Side-chain edits to an antibody against a Labrys DUF3253 protein

The target is a DUF3253 domain-containing protein from Labrys, and the binder is an antibody Fv. All structures and binding effects described here are computed predictions, and none has been measured.

Target sequence: MVDKDILEQTALRLITALPVGKTLAPADIAQEIAGKASDQWGPLMQPLRRVAVRLAKEGRLVIYRKGQPADPDDFKGVYRLGPVRMD

Starting design: VH: EVQLVESGGDLVKPGGSLKLSCAASGFTVSDYWMSWVRQTPDKRLEWVATINLDGGNTYYPDTVKGRFTISRDNAKNTLYLQMSSLKSEDTAMYYCTRGGDPKTSSTFFMEYWGQGTSVTVSS VL: NIMMTQSPSSLAVSAGEKVTMNCKSSQSDGYGGGSTKFLAWYQQKPGQSPKLLIYWVKKRASGVPDRFTGSGSGTDFTLTISSVQTEDLAVYYCHQAFVGSPETFGGGTKLEIK

Folding the sequences together gives this model.
């Protein structure tokens, strides 16, 4: 089982490295940790979602659905992650 | 009860410097996004600066970037705005604001506002 | 560089009437640039600091009466007061909080009660 601190650190590292205007699929974070075999990264997806929701509530990243910001308390389905940039 | 009390507003000449303070009570400043917003004499609101909850990031509009610095002192539970190279267009009422509680997904929205401190930049 | 345009700049109504005021953003773009969900409304009564009314386009802040409703999508947003009360005398500001660009406020709509 992957430590929640590793999930958080990896998510924030990859998100802060994104080019302006780009978002990141959560699978890319899971694959960074566990490699590209789906049976290795797939189990990370649910705990990663919980980490992403917490980080979004703390204002450390933004959850996107269909190209628009999503309320971390009220979304379902496919999502992407983006950085917080105000300037 | 949440309270934000700004101080340090003054009359200064163009090119001068001023440091505003915002004393917070009822919450810990390092747990929340904090911002400064100013209201100009024509009643327009303008965002000035934001510091995130862990203090690792600060954000400024181009109008003040390089001249203003937001900071905090966690031991004093106080937010600051250091202003330099002041211009007449910096004349405004300066409000300290706190972001909403992360538990209600309101972090980026300014849930609490202080009563403001007045800054006048005039010859 | 997102401009928020509010209309009307002012209006006067009788207590009990329905009021609608509008806010339009200059951009609604995708991935990290869209602000249509980080939209808020603030109320500023005379002599007071602004107060958060609505966030996430349509969610009421704590203690805000049911007569205040936020709506809209894309770049067009509306604040509606279903039955205006005398204490609703204020300037109302819309605000976009985070879009991948600086935060900006609309110019405000002044509501007067006759």
């Amino acid at each position: 089982m992957v430590d929640k601190d590793i999930l958080e650190q990896t998510a924030l590292r990859l998100i802060t490295a994104l080019p302006v205007g780009k978002t990141l699929a959560p699978a890319d974070i899971a694959q960074e940790i566990a490699g590209k075999a789906s049976d290795q990264w797939g189990p990370l997806m649910q705990p990663l979602r919980r980490v992403a929701v917490r980080l979004a509530k703390e204002g450390r990243l933004v959850i996107y659905r269909k190209g628009q910001p999503a309320d971390p308390d009220d979304f379902k389905g496919v999502y992407r992650l983006g950085p917080v940039r105000m300037d | 009860e949440v309270q934000l009390v700004e101080s340090g507003g003054d009359l200064v000449k163009p090119g001068g410097s001023l440091k505003l303070s915002c004393a917070a009570s009822g919450f810990t400043v390092s747990d929340y996004w904090m911002s400064w917003v100013r209201q100009t004499p024509d009643k327009r609101l303008e965002w000035v600066a934001t510091i995130n909850l862990d203090g690792g990031n600060t954000y400024y509009p181009d109008t003040v970037k390089g001249r203003f610095t937001i900071s905090r002192d966690n031991a004093k539970n106080t937010l600051y705005l250091q202003m330099s190279s002041l211009k007449s267009e910096d004349t405004a009422m300066y409000y300290c604001t706190r972001g909403g509680d992360p538990k209600t997904s309101s972090t980026f929205f300014m849930e609490y506002w202080g009563q403001g401190t007045s800054v006048t930049v005039s010859s | 560089n997102i401009m928020m345009t509010q209309s009307p700049s002012s209006l006067a109504v009788s207590a009990g009437e329905k009021v609608t005021m509008n806010c339009k953003s200059s951009q609604s773009d995708g991935y990290g640039g869209g602000s249509t969900k980080f939209l808020a409304w603030y109320q500023q009564k005379p002599g007071q600091s602004p107060k958060l009314l609505i966030y996430w386009v349509k969610k009421r802040a704590s203690g805000v009466p049911d007569r205040f409703t936020g709506s809209g999508s894309g770049t067009d947003f509306t604040l509606t007061i279903s039955s205006v009360q005398t204490e609703d005398l204020a300037v109302y500001y819309c605000h976009q909080a985070f879009v991948g660009s600086p935060e900006t406020f609309g110019g405000g709509t002044k509501l007067e009660i006759k």

Binder residues carry H: for the heavy chain or L: for the light chain, and target residues have no prefix. Numbering runs sequentially along each chain and follows no antibody scheme.

In the starting design, H:W33, H:W47, H:T50, H:Y59 and H:F108 gather around the target's tail, V84 to D87. CDR-H3 lies across the end of a helix at K57 and E58 and the loop residue G59 just beyond. The light chain covers the loop from G67 to P72, where L:F38 and L:W56 supply aromatic surfaces and L:K59 forms a salt bridge with D71.

1. The edit H:T107S removes a methyl group from a CDR-H3 threonine that hydrogen-bonds to the K57 backbone and rests against G59. The prediction: a far worse binder than the starting design. The variant has no reliable placement on the target. Since serine keeps the hydroxyl, the methyl probably matters, either by filling space or by orienting that hydroxyl.

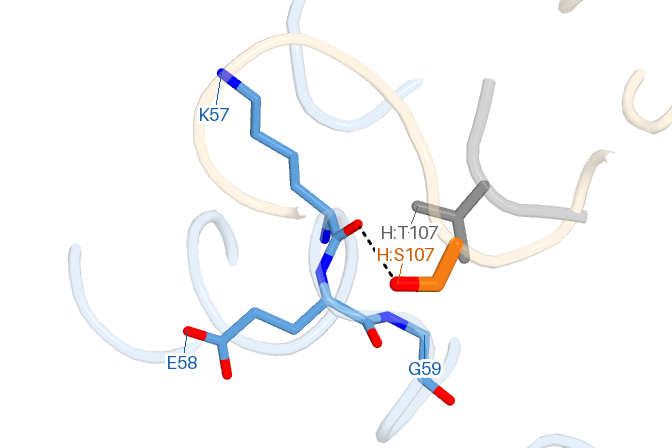
H:T107S beside K57, E58 and G59, with the old side chain gray, the new one orange and target residues blue, as in all close-ups. Each close-up shows one of several predicted models, with close polar atoms joined by dashes; the text follows the consensus of the predictions, so the two can differ.

2. In H:T50I/L:G34N/L:K59M, the old threonine touches M86, the glycine has no steady partner, and the lysine pairs with D71. These edits are predicted to make the antibody bind far worse. No dependable pose emerges. Methionine cannot form the salt bridge, a plausible cost, though the other edits may contribute.

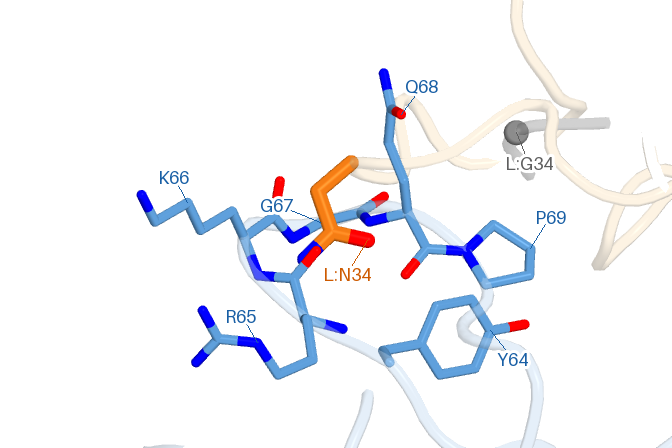
L:G34N near target residues Y64 to P69, with the variant laid onto the earlier pose.

3. H:T104Y/L:W56R replaces a CDR-H3 threonine that grazes D73 and the CDR-L2 tryptophan lying across P69, A70, D71 and P72. Modeling suggests that the pair loosens binding relative to the starting design. The new contacts are uncertain. Arginine might complement the nearby aspartates, but it is probably a poor substitute for a broad ring against prolines.

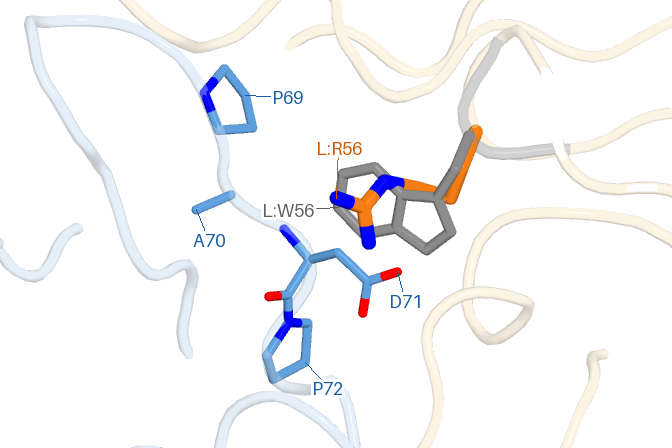
L:W56R with P69, A70, D71 and P72, overlaid on the earlier pose.

4. H:P102A/L:Y31F/L:G34S alters a proline that leans on K57 and E58, a tyrosine that touches T23 and G67 and shares a backbone hydrogen bond with G67, and a glycine without steady contact. The set is predicted to be affinity-reducing. Its pose is unresolved. Losing proline could make CDR-H3 more flexible, but that effect cannot be separated from the CDR-L1 changes.

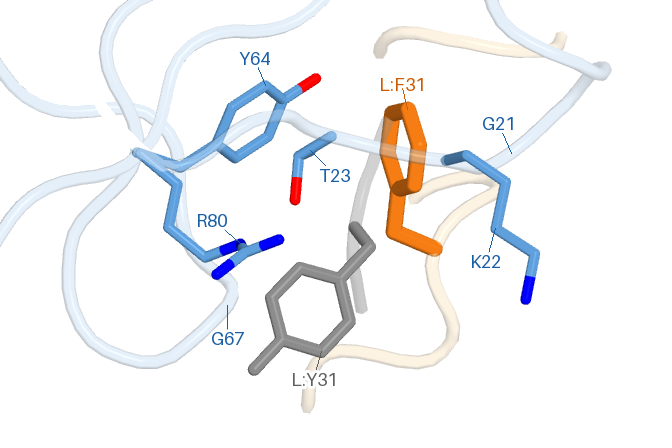
L:Y31F among target residues including T23, Y64 and G67.

5. H:Y59R/H:F108N/L:K37R spans both chains. The tyrosine hydrogen-bonds to the V84 backbone and lies along R85 to D87, the phenylalanine covers G59, V84 and M86, and the lysine meets Q68 and P69. Predicted affinity drops sharply. No trustworthy complex is obtained, and a likely cause is the exchange of aromatic rings for polar groups around hydrophobic V84 and M86.

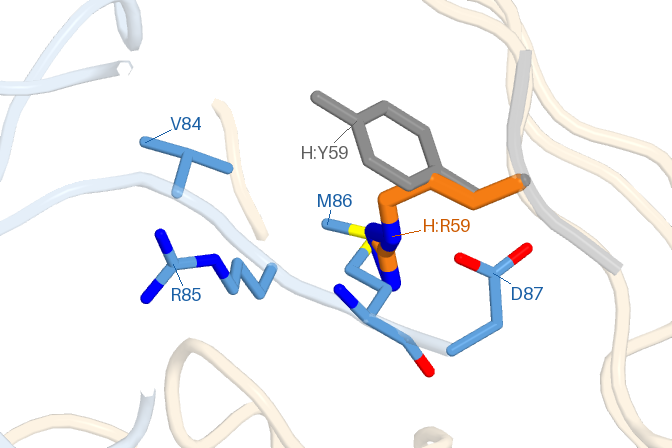
H:Y59R beside V84, R85, M86 and D87, placed on the earlier pose.

6. H:Y59L changes only that CDR-H2 tyrosine along the target's tail. It leaves predicted binding about the same and is not carried forward. Leucine still reaches R85, M86 and D87 but cannot hydrogen-bond to V84. Nearby, L:V99 gains contact with V84, H:T50 and H:F108 lose M86, and L:G100 loses its backbone bond to R85. Nonpolar bulk seems sufficient at this position.

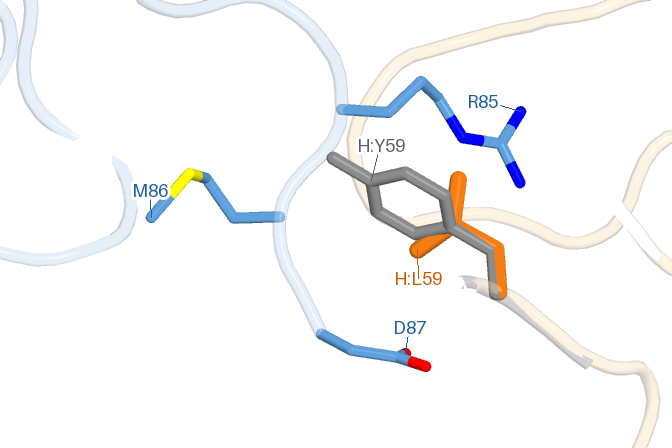
H:Y59L with R85, M86 and D87, the old binder laid onto the new pose.

7. H:L53F/L:S101F/L:E103L replaces a CDR-H2 leucine that skims E58, a CDR-L3 serine that skims M86, and a glutamate resting on M86. The computed result: a far worse binder. With no settled pose, the cause is unclear, although the added rings may crowd the interface.

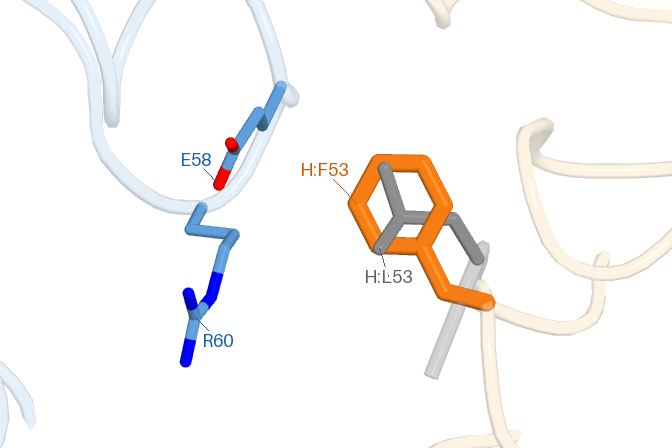
H:L53F near E58 and R60, superimposed on the earlier pose.

8. H:E111A trims a CDR-H3 glutamate that has no steady target contact. The edit is predicted to make the antibody bind better, and this variant becomes the best design so far. Alanine makes no steady contact either. Elsewhere, H:W33 gains a hydrogen bond to the G59 backbone and contact with R85, and H:L53 meets R60, while H:W33, H:T50 and H:Y59 lose M86. The benefit appears indirect, perhaps arising from loop shape or the removal of a negative charge.

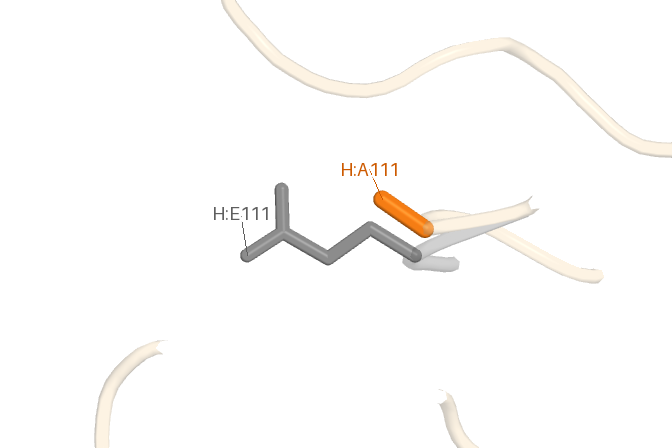
H:E111A, with no target residue close enough to be drawn.

9. In H:F108L/L:S101G, the outgoing phenylalanine now touches G59, V62 and V84, and the serine brushes R85 and D87. The modeled complex suggests tighter binding than in the best design so far, so both edits join H:E111A. Leucine keeps G59 and V84, and the glycine backbone hydrogen-bonds to R85. H:S105 and the H:K103 backbone also gain hydrogen bonds to K57. Smaller residues may let both loops settle more snugly, but neither edit can be credited alone.

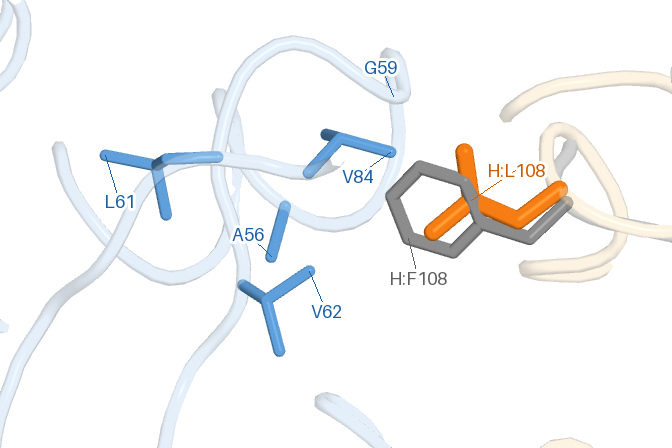
H:F108L with A56, G59, L61, V62 and V84.

10. H:T107G/L:G34H/L:G101T removes the threonine that now hydrogen-bonds to the K57 and G59 backbones and touches E58, along with glycines whose backbones bond to Q68 and R85, respectively. The combination is predicted to be strongly affinity-reducing. H:G107 and L:H34 have no steady partners, L:T101 only grazes R85 and D87, and H:K103 and H:S105 lose their bonds to K57. This widespread loss of hydrogen bonding probably explains the result.

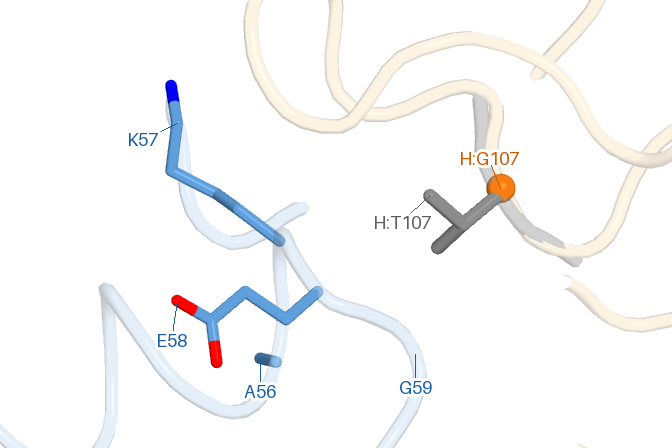
H:T107G beside A56, K57, E58 and G59.

11. L:T36N changes a CDR-L1 threonine that makes no lasting contact with the target. Predicted affinity stays essentially flat, and the edit is not kept. Asparagine just reaches Q68, while H:P102 picks up K57 and L:Y31 picks up G21. These additions appear too marginal to matter.

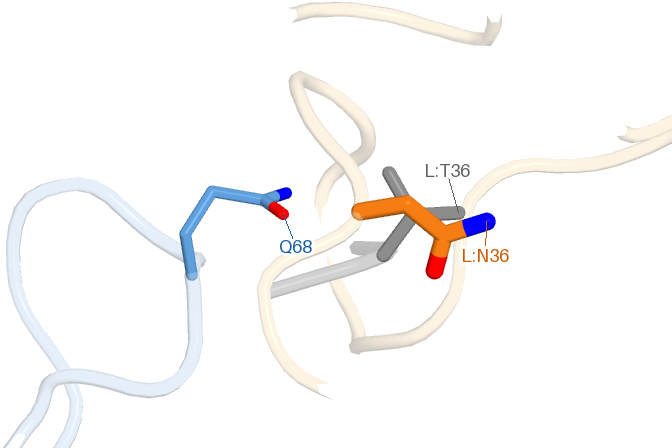
L:T36N next to Q68.

12. H:T107W/L:F98D replaces the threonine bonded to the K57 and G59 backbones and a CDR-L3 phenylalanine in faint contact with R85. The pair greatly weakens predicted binding. The model cannot place the variant reliably. Tryptophan lacks the hydroxyl and may be too large to sit against the helix end, while aspartate could disturb packing around CDR-L3.

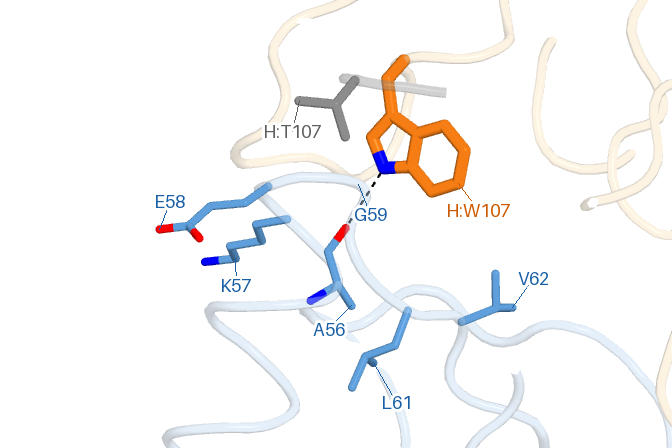
H:T107W with target residues A56 to G59, L61 and V62.

13. H:L108D/L:G100E puts acids in place of the leucine on G59 and V84 and a glycine at the edge of M86. The prediction: a much worse binder. No clear pose results. Burying carboxylates against this largely nonpolar patch would probably cost more in lost hydration than nearby R85 could repay.

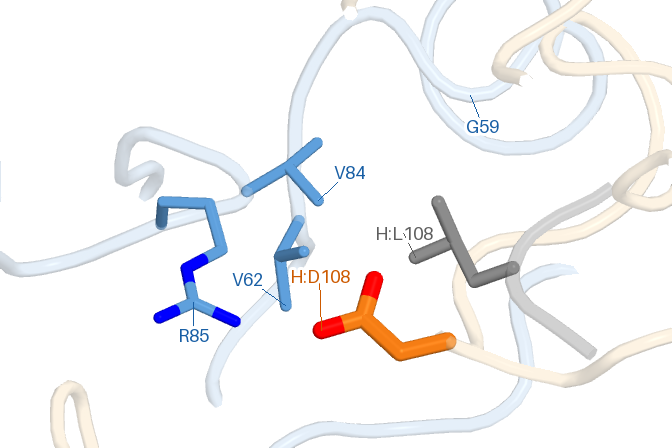
H:L108D near G59, V62, V84 and R85, laid onto the earlier pose.

14. In H:Y59L/H:S105E/L:E103R, the tyrosine touches R85 and D87, the serine sits on P72 and hydrogen-bonds to K57 and D73, and the glutamate forms a salt bridge with R85. The edits are expected to make the antibody bind far worse. The new geometry is undetermined. H:Y59L was neutral in the starting design, so suspicion falls on like-charge repulsion, with glutamate near D73 and arginine near R85.

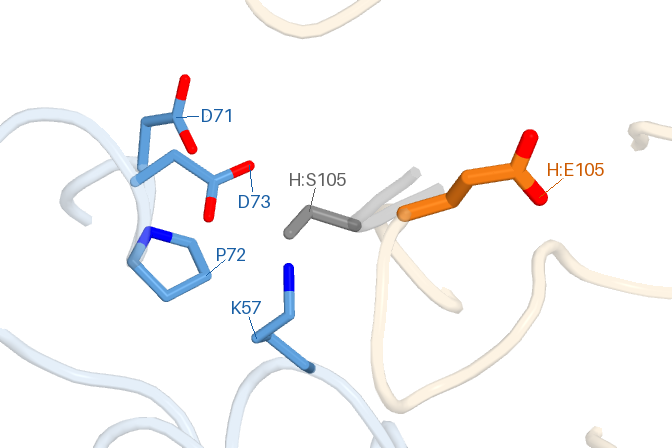
H:S105E with K57, D71, P72 and D73, overlaid on the earlier pose.

15. H:T107N substitutes an amide for the threonine side chain held against K57, E58 and G59. Modeling suggests much looser binding than in the best design so far. No convincing arrangement is found. Asparagine can form hydrogen bonds, so the site seems to depend on threonine's particular reach and branched shape.

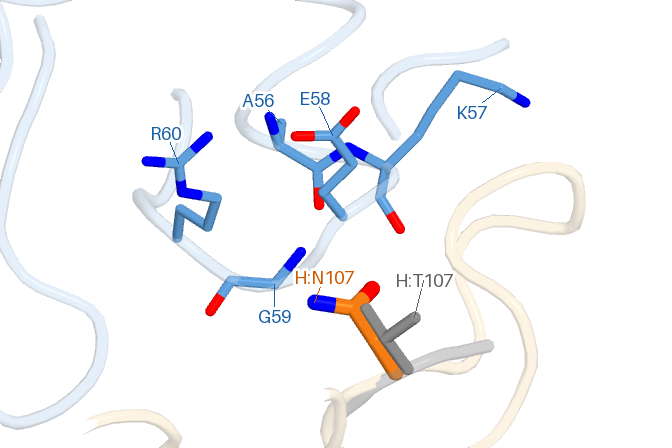
H:T107N beside target residues A56 to R60, placed on the earlier pose.

16. H:L53N/L:Y31D/L:T36N changes the leucine resting on R60 and two CDR-L1 residues currently without steady contacts. The set is predicted to be affinity-enhancing, and all three edits are carried forward. The pose shifts, and L:N36 lies against Q68 and P69, while H:N53 and L:D31 have no steady partners. H:W47 and H:Y59 regain M86, and the H:Y60 backbone bonds to D87. In exchange, H:W33 loses its bond to G59, and both it and H:Y59 leave R85. Because L:T36N alone was neutral, the gain probably needs at least one companion edit, perhaps acting through the shift.

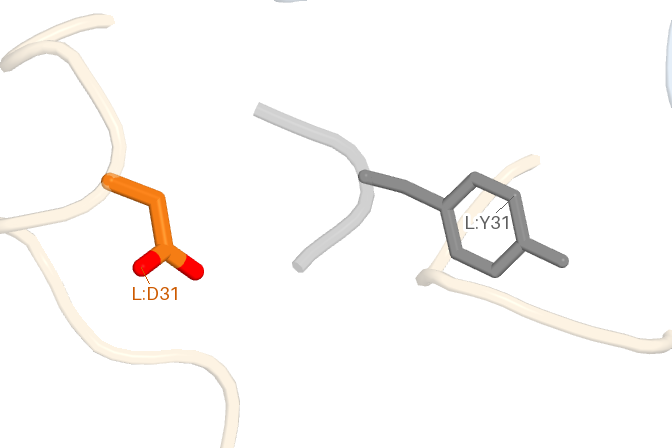
L:Y31D, with the old binder laid onto the new pose and no target residue near enough to draw.

17. H:L108F/L:G34D restores phenylalanine where leucine touches G59 and V84, and replaces a glycine lightly contacting R65, K66 and Q68. Computed affinity falls steeply. The ring keeps leucine's partners, and aspartate only brushes R65 and K66. H:K103 and H:S105 lose their bonds to K57 and H:T107 loses E58, although other contacts appear, including L:F38 with V62. Those K57 bonds first appeared in the variant that introduced leucine, so the ring may displace CDR-H3, but L:G34D could also account for the decline.

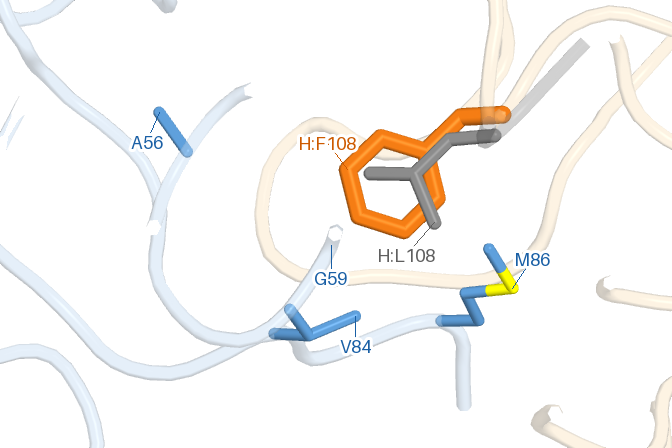
H:L108F with A56, G59, V84 and M86.

18. H:W33M/H:L108H replaces the CDR-H1 tryptophan on V84 and M86 and the leucine on G59 and V84. The pair weakens predicted binding and is not kept. Histidine retains leucine's contacts, but methionine finds no steady partner. H:W47 and H:Y59 lose M86 and H:Y60 loses D87, while H:Y59 and L:G101 engage R85 and L:F38 meets V62. The tryptophan may help hold the tail in place, though histidine's polarity could also contribute.

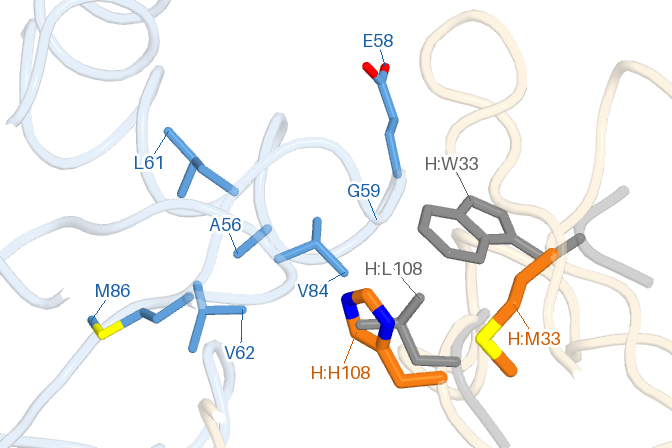
H:W33M and H:L108H among target residues including G59, V62, V84 and M86.

The best design overall is variant 16, which carries H:L53N/H:F108L/H:E111A/L:Y31D/L:T36N/L:S101G and is predicted to bind far better than the starting design. Its interface is modeled with confidence.

Final design: VH: EVQLVESGGDLVKPGGSLKLSCAASGFTVSDYWMSWVRQTPDKRLEWVATINNDGGNTYYPDTVKGRFTISRDNAKNTLYLQMSSLKSEDTAMYYCTRGGDPKTSSTLFMAYWGQGTSVTVSS VL: NIMMTQSPSSLAVSAGEKVTMNCKSSQSDGDGGGSNKFLAWYQQKPGQSPKLLIYWVKKRASGVPDRFTGSGSGTDFTLTISSVQTEDLAVYYCHQAFVGGPETFGGGTKLEIK

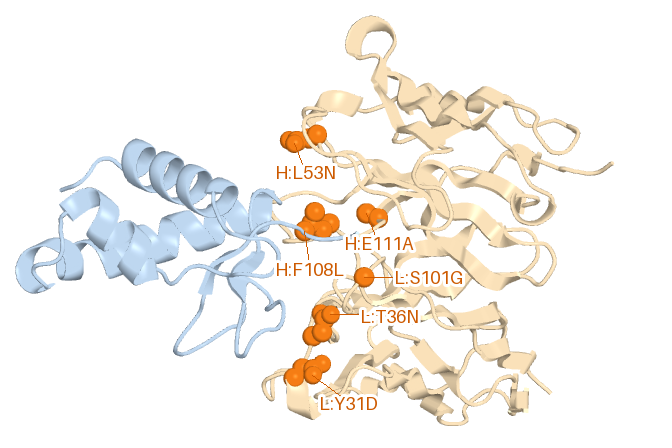
The whole final complex, with the target pale blue, the binder pale orange and side chains that differ from the start as orange spheres.

At the helix end, K57 to G59, the predictions favor a closely fitted CDR-H3 rich in hydrogen bonds. H:T107 is the clearest requirement, since serine and asparagine each sharply reduce predicted binding as single edits. It is supported by the H:K103 backbone and by small, neutral H:S105, which bridges K57 and D73.

Around V84 and M86, they favor a hydrophobic surface built from H:W33, H:W47, H:Y59, H:L108 and L:F98. Leucine can stand in for H:Y59 in the starting design. Variants with asparagine, aspartate or histidine at H:108 all fare worse, though each carries other edits.

Along Q68 to D74, the favored design offers packing followed by positive charge. L:N36 lies on Q68 and P69, the rings of L:F38 and L:W56 cover P69 and P72, and L:K58 and L:K59 pair with the aspartates. Small residues at H:111 and L:101 accompany predicted gains, but only H:E111A is isolated as a cause.

The predictions argue against stripping the tryptophans, placing an acid beside D73 or a base beside R85, and adding bulk at L:100 or L:101. Every variant that replaces L:G34 also loses ground. These cautions come from combined edits, so they are less certain than the preference for threonine at H:107.